Nanobody substitutions against Bacillus lipoprotein YteS

Target, lipoprotein YteS from Bacillus: MKKTVFLTAVMMLLTSCGKADSARTDVFIFSDASAEISGNIEKAAGKQHLSAKFFPASPEKLLVEIAAKEGDLYIVPEEMFKPFFDPEGLRPLGSHPGDGEPYTAAGSDGEKRVYAAVLNKGEKRLNGYTFQLNTDMAAFIPIYAKKTDEAMDLIEALRGQ

Starting nanobody binder, numbered sequentially rather than by an antibody scheme: QLQLVESGGGLVQPGGSLRLSCAASGFTFSSSAMAWVRQPHGKGLEYIATIYDDGITKYYSDSVKGRFTISRDNAKNTLYLQMNSLKPEDTAMYYCARLTFKDIIGGDYKGQGTQVTVSS

The predicted pose of the binder on its target:
Amino acid sequence: MKKTVFLTAVMMLLTSCGKADSARTDVFIFSDASAEISGNIEKAAGKQHLSAKFFPASPEKLLVEIAAKEGDLYIVPEEMFKPFFDPEGLRPLGSHPGDGEPYTAAGSDGEKRVYAAVLNKGEKRLNGYTFQLNTDMAAFIPIYAKKTDEAMDLIEALRGQ
Amino acid sequence: QLQLVESGGGLVQPGGSLRLSCAASGFTFSSSAMAWVRQPHGKGLEYIATIYDDGITKYYSDSVKGRFTISRDNAKNTLYLQMNSLKPEDTAMYYCARLTFKDIIGGDYKGQGTQVTVSS
Repeated sequence: MKKTVFLTAVMMLLTSCGKADSARTDVFIFSDASAEISGNIEKAAGKQHLSAKFFPASPEKLLVEIAAKEGDLYIVPEEMFKPFFDPEGLRPLGSHPGDGEPYTAAGSDGEKRVYAAVLNKGEKRLNGYTFQLNTDMAAFIPIYAKKTDEAMDLIEALRGQ
Repeated sequence: QLQLVESGGGLVQPGGSLRLSCAASGFTFSSSAMAWVRQPHGKGLEYIATIYDDGITKYYSDSVKGRFTISRDNAKNTLYLQMNSLKPEDTAMYYCARLTFKDIIGGDYKGQGTQVTVSS
């Protein structure tokens, strides 16, 4: 199948994400990134009691996980995310919006909140590891997520770069 | 408020064609990703195709790729599915769906459906 072969076989090796734990924060990353980029992210996540799981960058795979109400933090290509954006399905992030910040909406109290963060293409650092985002990504927390404090901490660590 | 009305289904012989339509109202259609899904009798929902608001970015399941074409007319708030080379296994109720996280999480993403029956 051509779509499944587009993802390199290295993504199927699952070299570091086998420790799913109910106490860990599940980070779902949708990317066709190389094994090097995936491995560094997995190493960084392991140092913070996070569970990183990688999926093909496809809308079908994203929709399956959302419909199953799985995952605490989603990181997906921004262009894939944009047409699905809906503040009612997402938890507000704790930051106040800057001028012109995308993915902003009024909360129930009338205050503007940010519902997804953009992680710009480029080099990122986490827990002493360096990795590369090959495209702009959106990071967001679905309303069903259980480990929201940890998910928000990770977003803040990454969006500041 | 949100309304999705599917039409264009019917009985057709194998190898035939049908064109499904979905009339949308109660939301900003031109800003929403849309999909077709189907449900064969007694089975679960099967993903068919997605089209983004740009009308250009499209994704298909392997079972229909090359035979079905999703399209949209944002000026008419209408989603389409052109189905060619139909097979008996395409027999199902067909639904259009708006793809937002709220609707996906809540399960409130499809209309009443239109039946497609492919039979000799």

All structures and binding changes described here are computational predictions, not laboratory measurements.

Design 1. L99→Y alters the binder's third complementarity-determining region (CDR3), where the leucine rests against target helix residues L63 and F84. The takeaway is that predicted binding deteriorates, so the starting nanobody remains the parent sequence. The tyrosine keeps both contacts and hydrogen bonds to the backbone of target P59, but the binder shifts on the target. Making room for the ring may cost more than the bond returns in this setting.

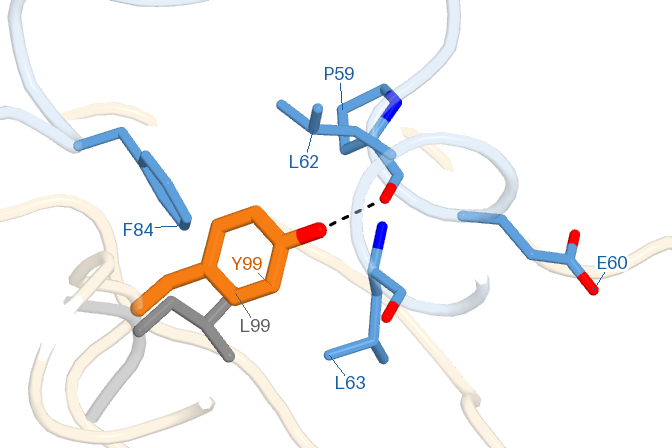
L99→Y near target P59, L63 and F84, with the old side chain gray, the new one orange and target residues blue. Throughout, dashed lines are the polar contacts of just the one model drawn; the text follows the consensus of the predictions, so the two can differ.

Design 2. A33→Y/T100→G replaces a CDR1 alanine lying against target P83 and F84, and a CDR3 threonine that hydrogen bonds to target D86. The predicted binding verdict is roughly steady, and the parent sequence stays. Both new residues only graze the target. The binder repositions, with its Y47 gaining a backbone hydrogen bond to target E60 and its Y52 losing the bond to target M80, so gains and losses may cancel.

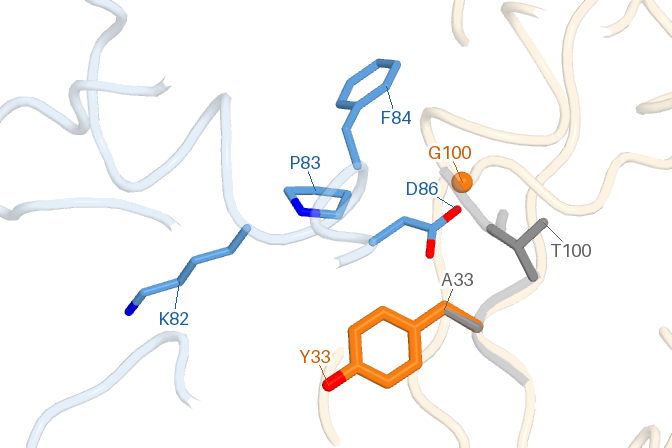
A33→Y/T100→G near target K82, P83, F84 and D86, with the old binder laid onto the new pose.

Design 3. Consider L99→Y/F101→L. Binder L99 touches target L63 and F84, while F101 sits in a hydrophobic patch of target L62, I66, F81, F84, L90 and F140. Relative to the parent sequence, predicted affinity is raised, and both substitutions carry forward. In a shifted pose, Y99 bonds to the backbone of target P59, while L101 meets target G89, L90 and F140 and forms a main-chain hydrogen bond with F84. Only position 101 differs from design 1, which has both bonds too, so the smaller side chain probably fits better alongside Y99.

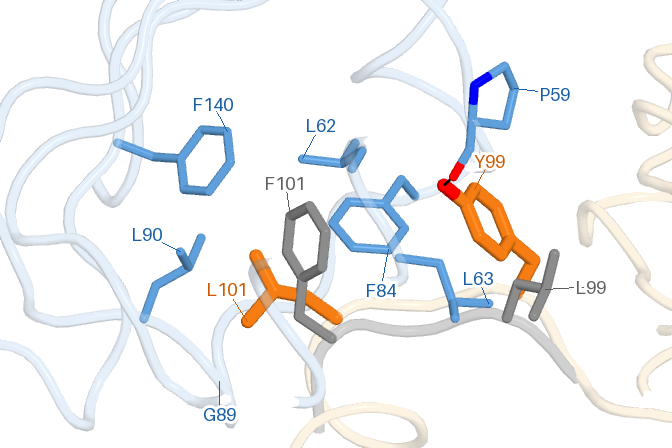
L99→Y/F101→L among target P59, L63, F84, G89, L90 and F140.

Design 4. A33→Y/K102→Y changes the alanine beside target P83 and a CDR3 lysine that touches target D86 and forms a salt bridge with E88. Here the takeaway is that modelled binding deteriorates sharply, and neither substitution is kept. The prediction yields no reliable pose, so the new contacts are unknown. Added bulk and lost charge pairing are both plausible causes.

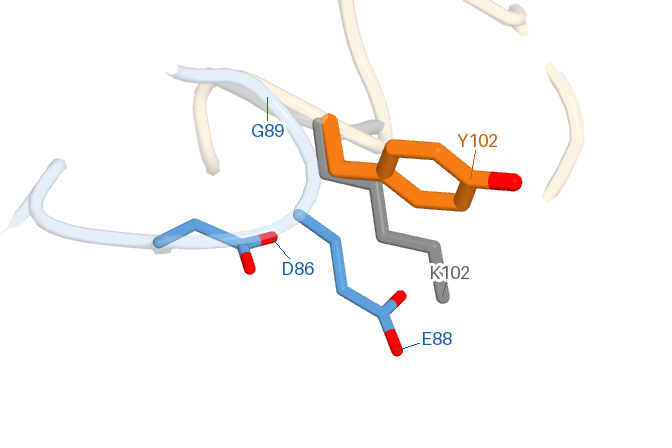
K102→Y near target D86, E88 and G89.

Design 5. A33→Y/G106→N replaces the alanine on target P83 and a CDR3 glycine that has no lasting target contact. The verdict on computed binding is that it worsens, leaving the parent sequence in place. Y33 still lies on P83, and N106 finds no consistent partner. Binder T100 regains its hydrogen bond to target D86 and binder L101 reaches target I66, so the contacts do not explain the decline.

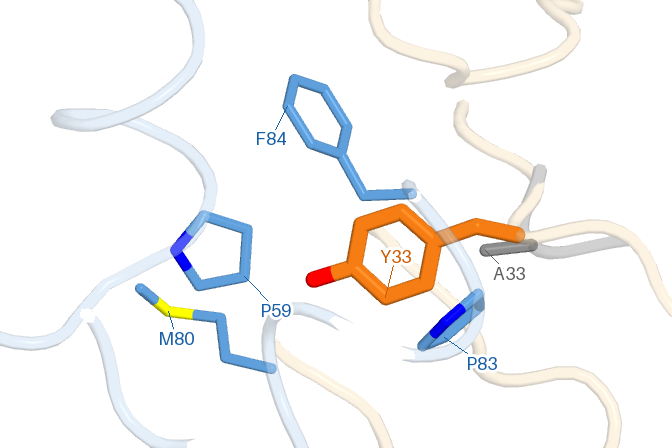
A33→Y near target P59, M80, P83 and F84.

Design 6. Consider A33→Y alone, at the same contact with target P83. Expected affinity falls far below that of the parent sequence, and the alanine stays. The tyrosine gains no new partner, while binder Y52 loses both its packing and its hydrogen bond with target M80. The ring probably crowds this part of the interface. The milder loss in design 5 suggests that N106 offsets some of the harm.

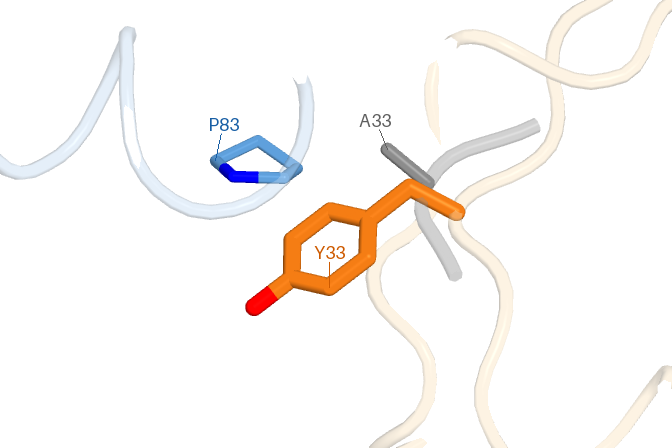
A33→Y beside target P83.

Design 7. L101→I/G106→N changes the leucine that touches target F84, G89, L90 and F140, along with the glycine that lacks a stable contact. The takeaway for this pair is that predicted binding improves, making this the parent sequence. I101 keeps the leucine's contacts, including the main-chain bond to F84, and adds target I66, D86 and P142. Branching closer to the backbone may fill this largely hydrophobic patch better. N106 still has no regular partner but could help indirectly, so neither substitution earns sole credit.

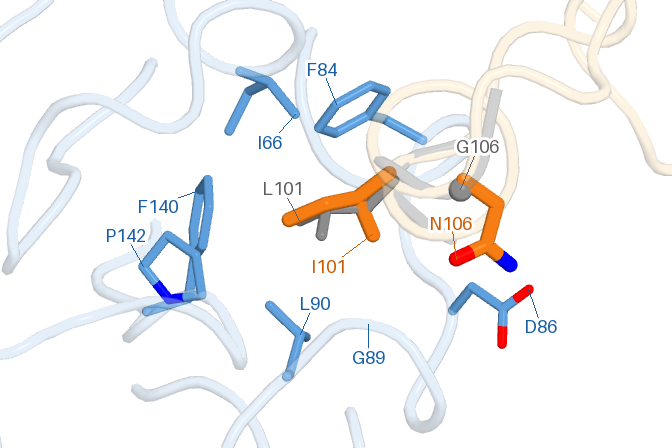
L101→I/G106→N with target I66, F84, D86, L90, F140 and P142.

Design 8. T57→S/T100→G trims two binder threonines: T57 in CDR2 has no persistent target contact, and T100 only brushes target P83, F84 and D86. The modelled binding verdict is worse, so both threonines stay. S57 makes no stable contact either, and G100 just skims F84. The contacts explain little, though glycine may loosen CDR3 or serine may support the local fold less well.

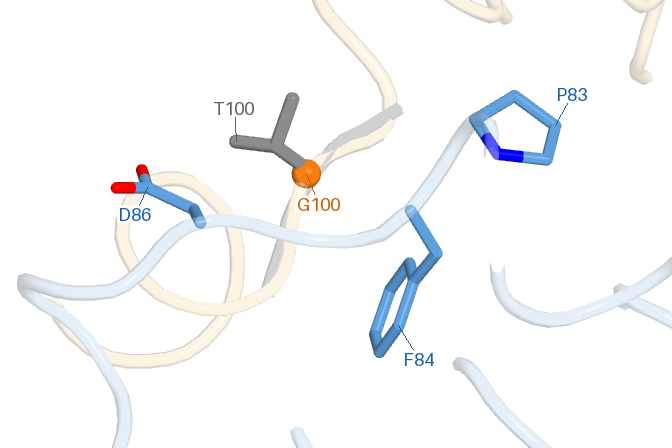
T100→G near target P83, F84 and D86.

Design 9. Consider K102→Y, replacing the lysine that lies against target D86 and pairs with the charge of E88. Relative to the parent sequence, computed affinity is lowered, and the lysine is retained. Y102 touches target D86, E88 and G89 but cannot form the salt bridge. This acidic stretch seems to prefer a positive charge, and a restored bond from binder T100 to target D86 does not compensate.

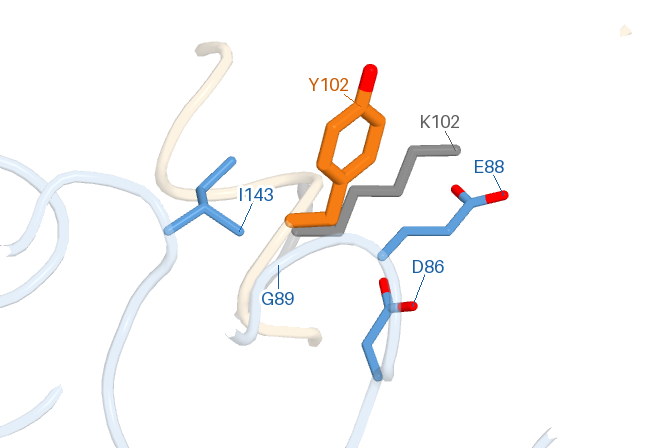
K102→Y near target D86, E88, G89 and I143.

Design 10. A33→Y replaces the alanine against target P83, now in a binder carrying I101 and N106. The takeaway is a large deterioration in predicted binding, and the parent sequence is unchanged. As in design 6, Y33 rests on P83 while binder Y52 loses hold of target M80. Crowding is again a likely cause, despite a new contact between binder Y47 and target L63.

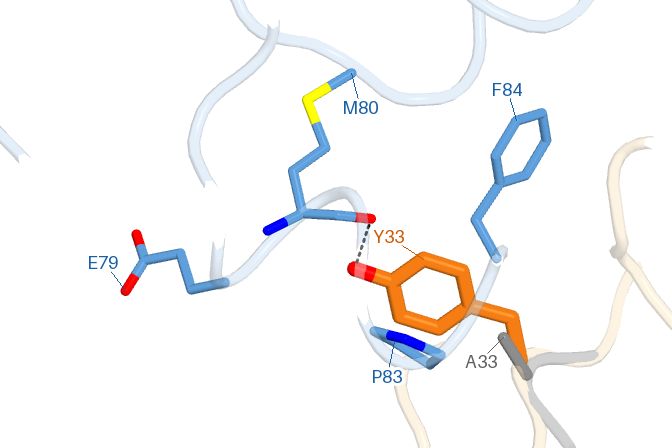
A33→Y near target E79, M80, P83 and F84.

Design 11. Y52→W/I101→W enlarges two binder residues. Y52 in CDR2 touches target M80 and P83 and bonds to the M80 backbone, while I101 occupies the patch around target F84, L90 and F140. The verdict on expected binding is much worse, and the pair is dropped. W52 adds target P59 but lacks the hydrogen bond. W101 reaches target Y74 and bonds to the G89 backbone, but the main-chain bond to F84 disappears, as does the bond from binder I105 to target K69. Excess bulk may unseat CDR3, although either tryptophan could be responsible.

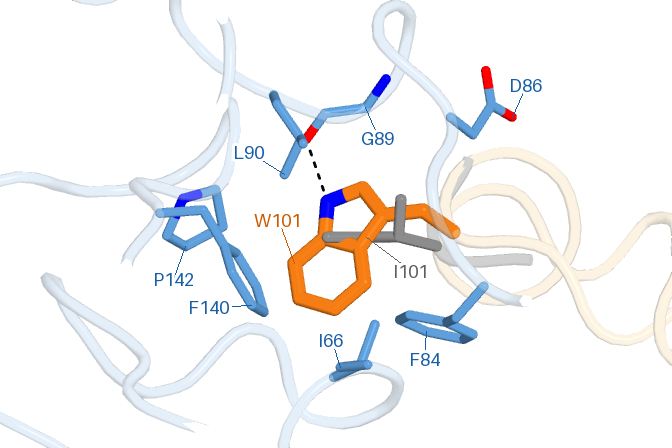
I101→W among target I66, F84, G89, L90, F140 and P142.

Design 12. Consider T50→L/K102→R. Binder T50, at the edge of CDR2, touches target P59, and K102 forms the salt bridge with target E88. Modelled affinity is lower than for the parent sequence, which stays. L50 still meets P59 and R102 bridges to both target D86 and E88, while binder Y52 loses its bond to target M80. The larger residue at 50 may disturb its neighbours, but a cost from arginine cannot be excluded.

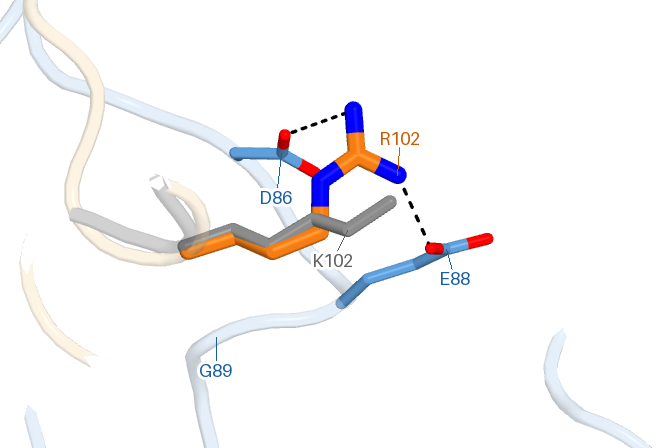
K102→R near target D86, E88 and G89.

Design 13. Y99→L/I101→M replaces the tyrosine bonded to target P59 and the isoleucine in the hydrophobic patch. The takeaway here is that computed binding holds about steady, and the parent sequence is kept. L99 retains target L63 and F84 but loses P59. M101 covers much of the same patch and preserves the main-chain bond to F84. New hydrogen bonds from binder T100 and K102 to target D86 may balance the losses.

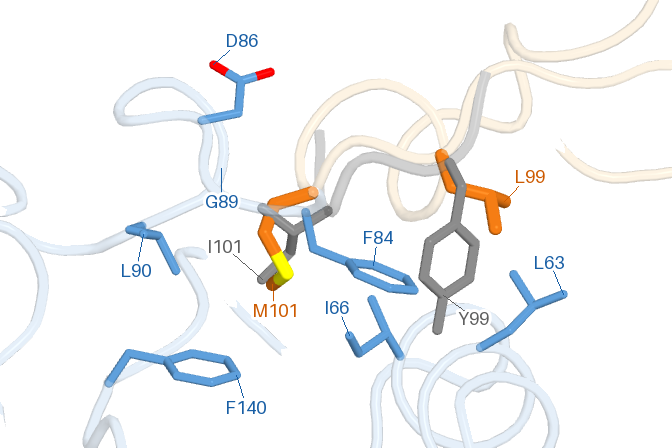
Y99→L/I101→M among target L63, I66, F84, D86, L90 and F140.

Design 14. Y52→F removes the hydroxyl from the binder ring that lies on target M80 and P83 and bonds to the M80 backbone. The predicted binding verdict is improved, and F52 joins the parent sequence. The ring gives up that bond, keeps both contacts and adds target P59, while binder A33 gains a main-chain hydrogen bond with target P83. A plain phenyl ring probably settles more snugly on this nonpolar surface, outweighing the lost bond.

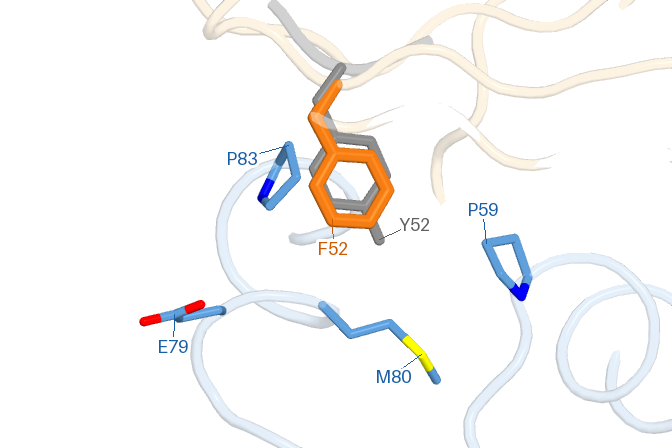
Y52→F near target P59, E79, M80 and P83.

Design 15. Consider Y99→L/I101→F, which restores the starting residues where the binder bonds to the backbones of target P59 and F84. Predicted affinity is greatly lowered relative to the parent sequence, and neither substitution is kept. Both bonds vanish, along with the one between binder A33 and target P83. F101 reaches target F81 but loses D86, G89 and P142. Since L99 is tolerated beside methionine in design 13, the rigid ring at 101 is the likelier cause, though it is not tested alone.

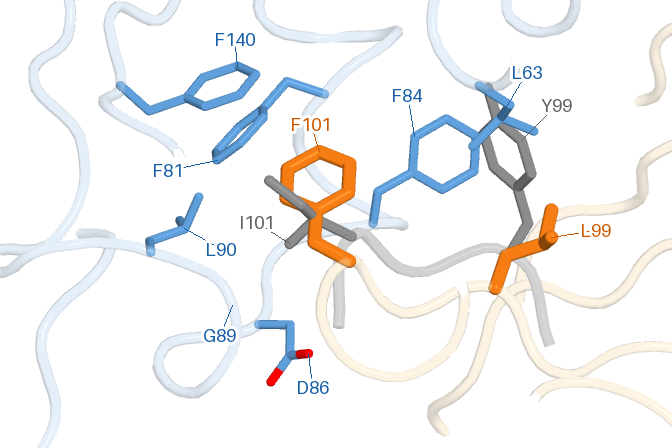
Y99→L/I101→F among target L63, F81, F84, L90 and F140.

Design 16. T50→F/T100→L replaces the threonine on target P59 and the one lightly touching target P83, F84 and D86. The takeaway is that expected binding deteriorates, so the parent sequence stands. F50 spreads over target P59, E60 and L63, and L100 meets F84. However, binder Y47 loses target E60, and binder A33 loses its bond to P83. The added bulk at one or both sites appears to displace useful interactions.

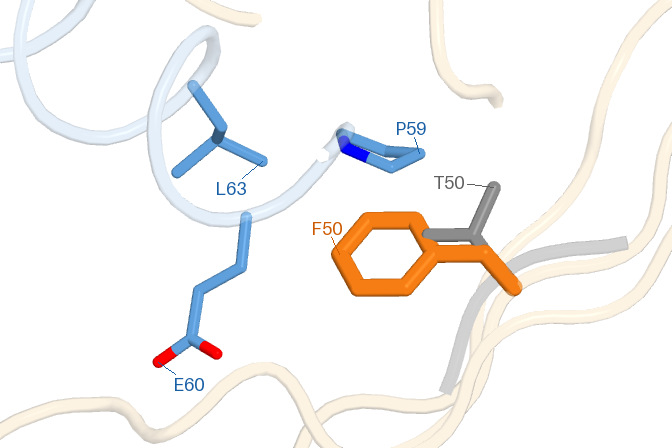
T50→F near target P59, E60 and L63.

Design 17. A33→Y replaces an alanine that now both touches target P83 and shares a main-chain hydrogen bond with it. The computed binding verdict is much worse, and A33 remains. Y33 bonds to the backbones of target E79 and M80 and contacts M80, P83 and F84. Yet the bond to P83 is gone, and binder Y99 loses target P59 altogether. The ring seems to make its own contacts at the expense of the surrounding fit.

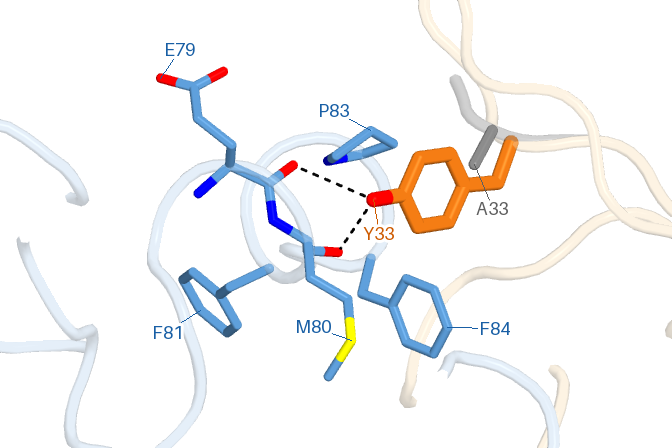
A33→Y among target E79, M80, F81, P83 and F84.

Design 18. Consider K102→Y with F52 present, again replacing the lysine that touches target D86 and bridges to E88. Relative to the parent sequence, modelled affinity is sharply lowered, and K102 stays. Y102 lies along target D86, E88 and G89 without a salt bridge, and binder I101 loses D86. Lost charge pairing is the likely reason, though the contacts do not show why the penalty exceeds that in design 9.

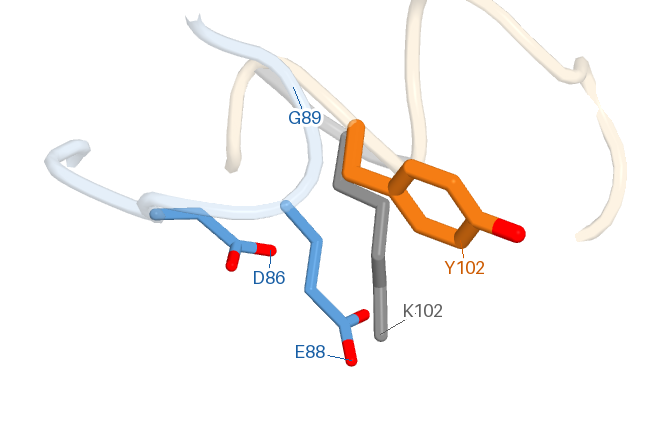
K102→Y beside target D86, E88 and G89.

Design 14 is the best overall, carrying Y52→F/L99→Y/F101→I/G106→N. It is predicted to bind far better than the starting nanobody, with a confidently modelled interface.

Final sequence: QLQLVESGGGLVQPGGSLRLSCAASGFTFSSSAMAWVRQPHGKGLEYIATIFDDGITKYYSDSVKGRFTISRDNAKNTLYLQMNSLKPEDTAMYYCARYTIKDIINGDYKGQGTQVTVSS

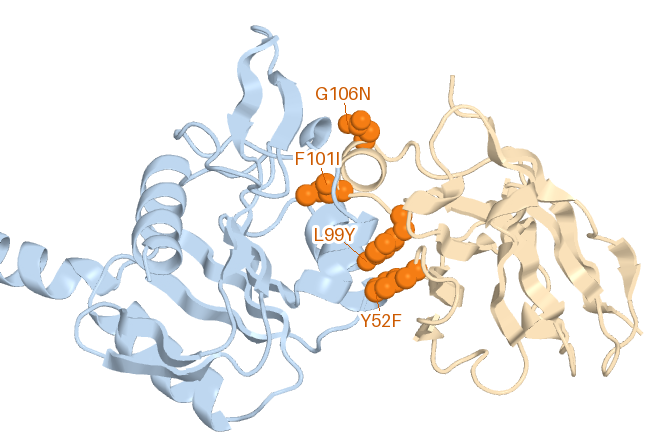
The whole final complex, with the target pale blue, the binder pale orange and side chains that differ from the start as orange spheres.

The predictions favor a binder that lays a mostly hydrophobic CDR3 across YteS while making backbone hydrogen bonds. Binder position 101 suits a medium, nonaromatic side chain such as isoleucine, which fits among target I66, F84, L90, F140 and P142. With such a neighbour, binder Y99 usefully spans target P59, L63 and F84, although L99 with M101 does about as well. Binder I104 and I105, never varied here, extend the packing over target L63, I66, A67 and Y144, and K102 supplies a positive charge for target E88. Binder N106 is retained without a clear direct role.

Outside CDR3, the predictions favor phenylalanine at binder position 52 against target P59, M80 and P83, a small alanine at 33 beside P83, and threonine at 50. Binder Y47 and Y59 add contacts with target E60 and P59, respectively. The clearest things to avoid are tyrosine at binder position 33 or 102. Aromatic rings at 101 and larger residues at 50 also look unfavorable, though that evidence comes mostly from paired substitutions.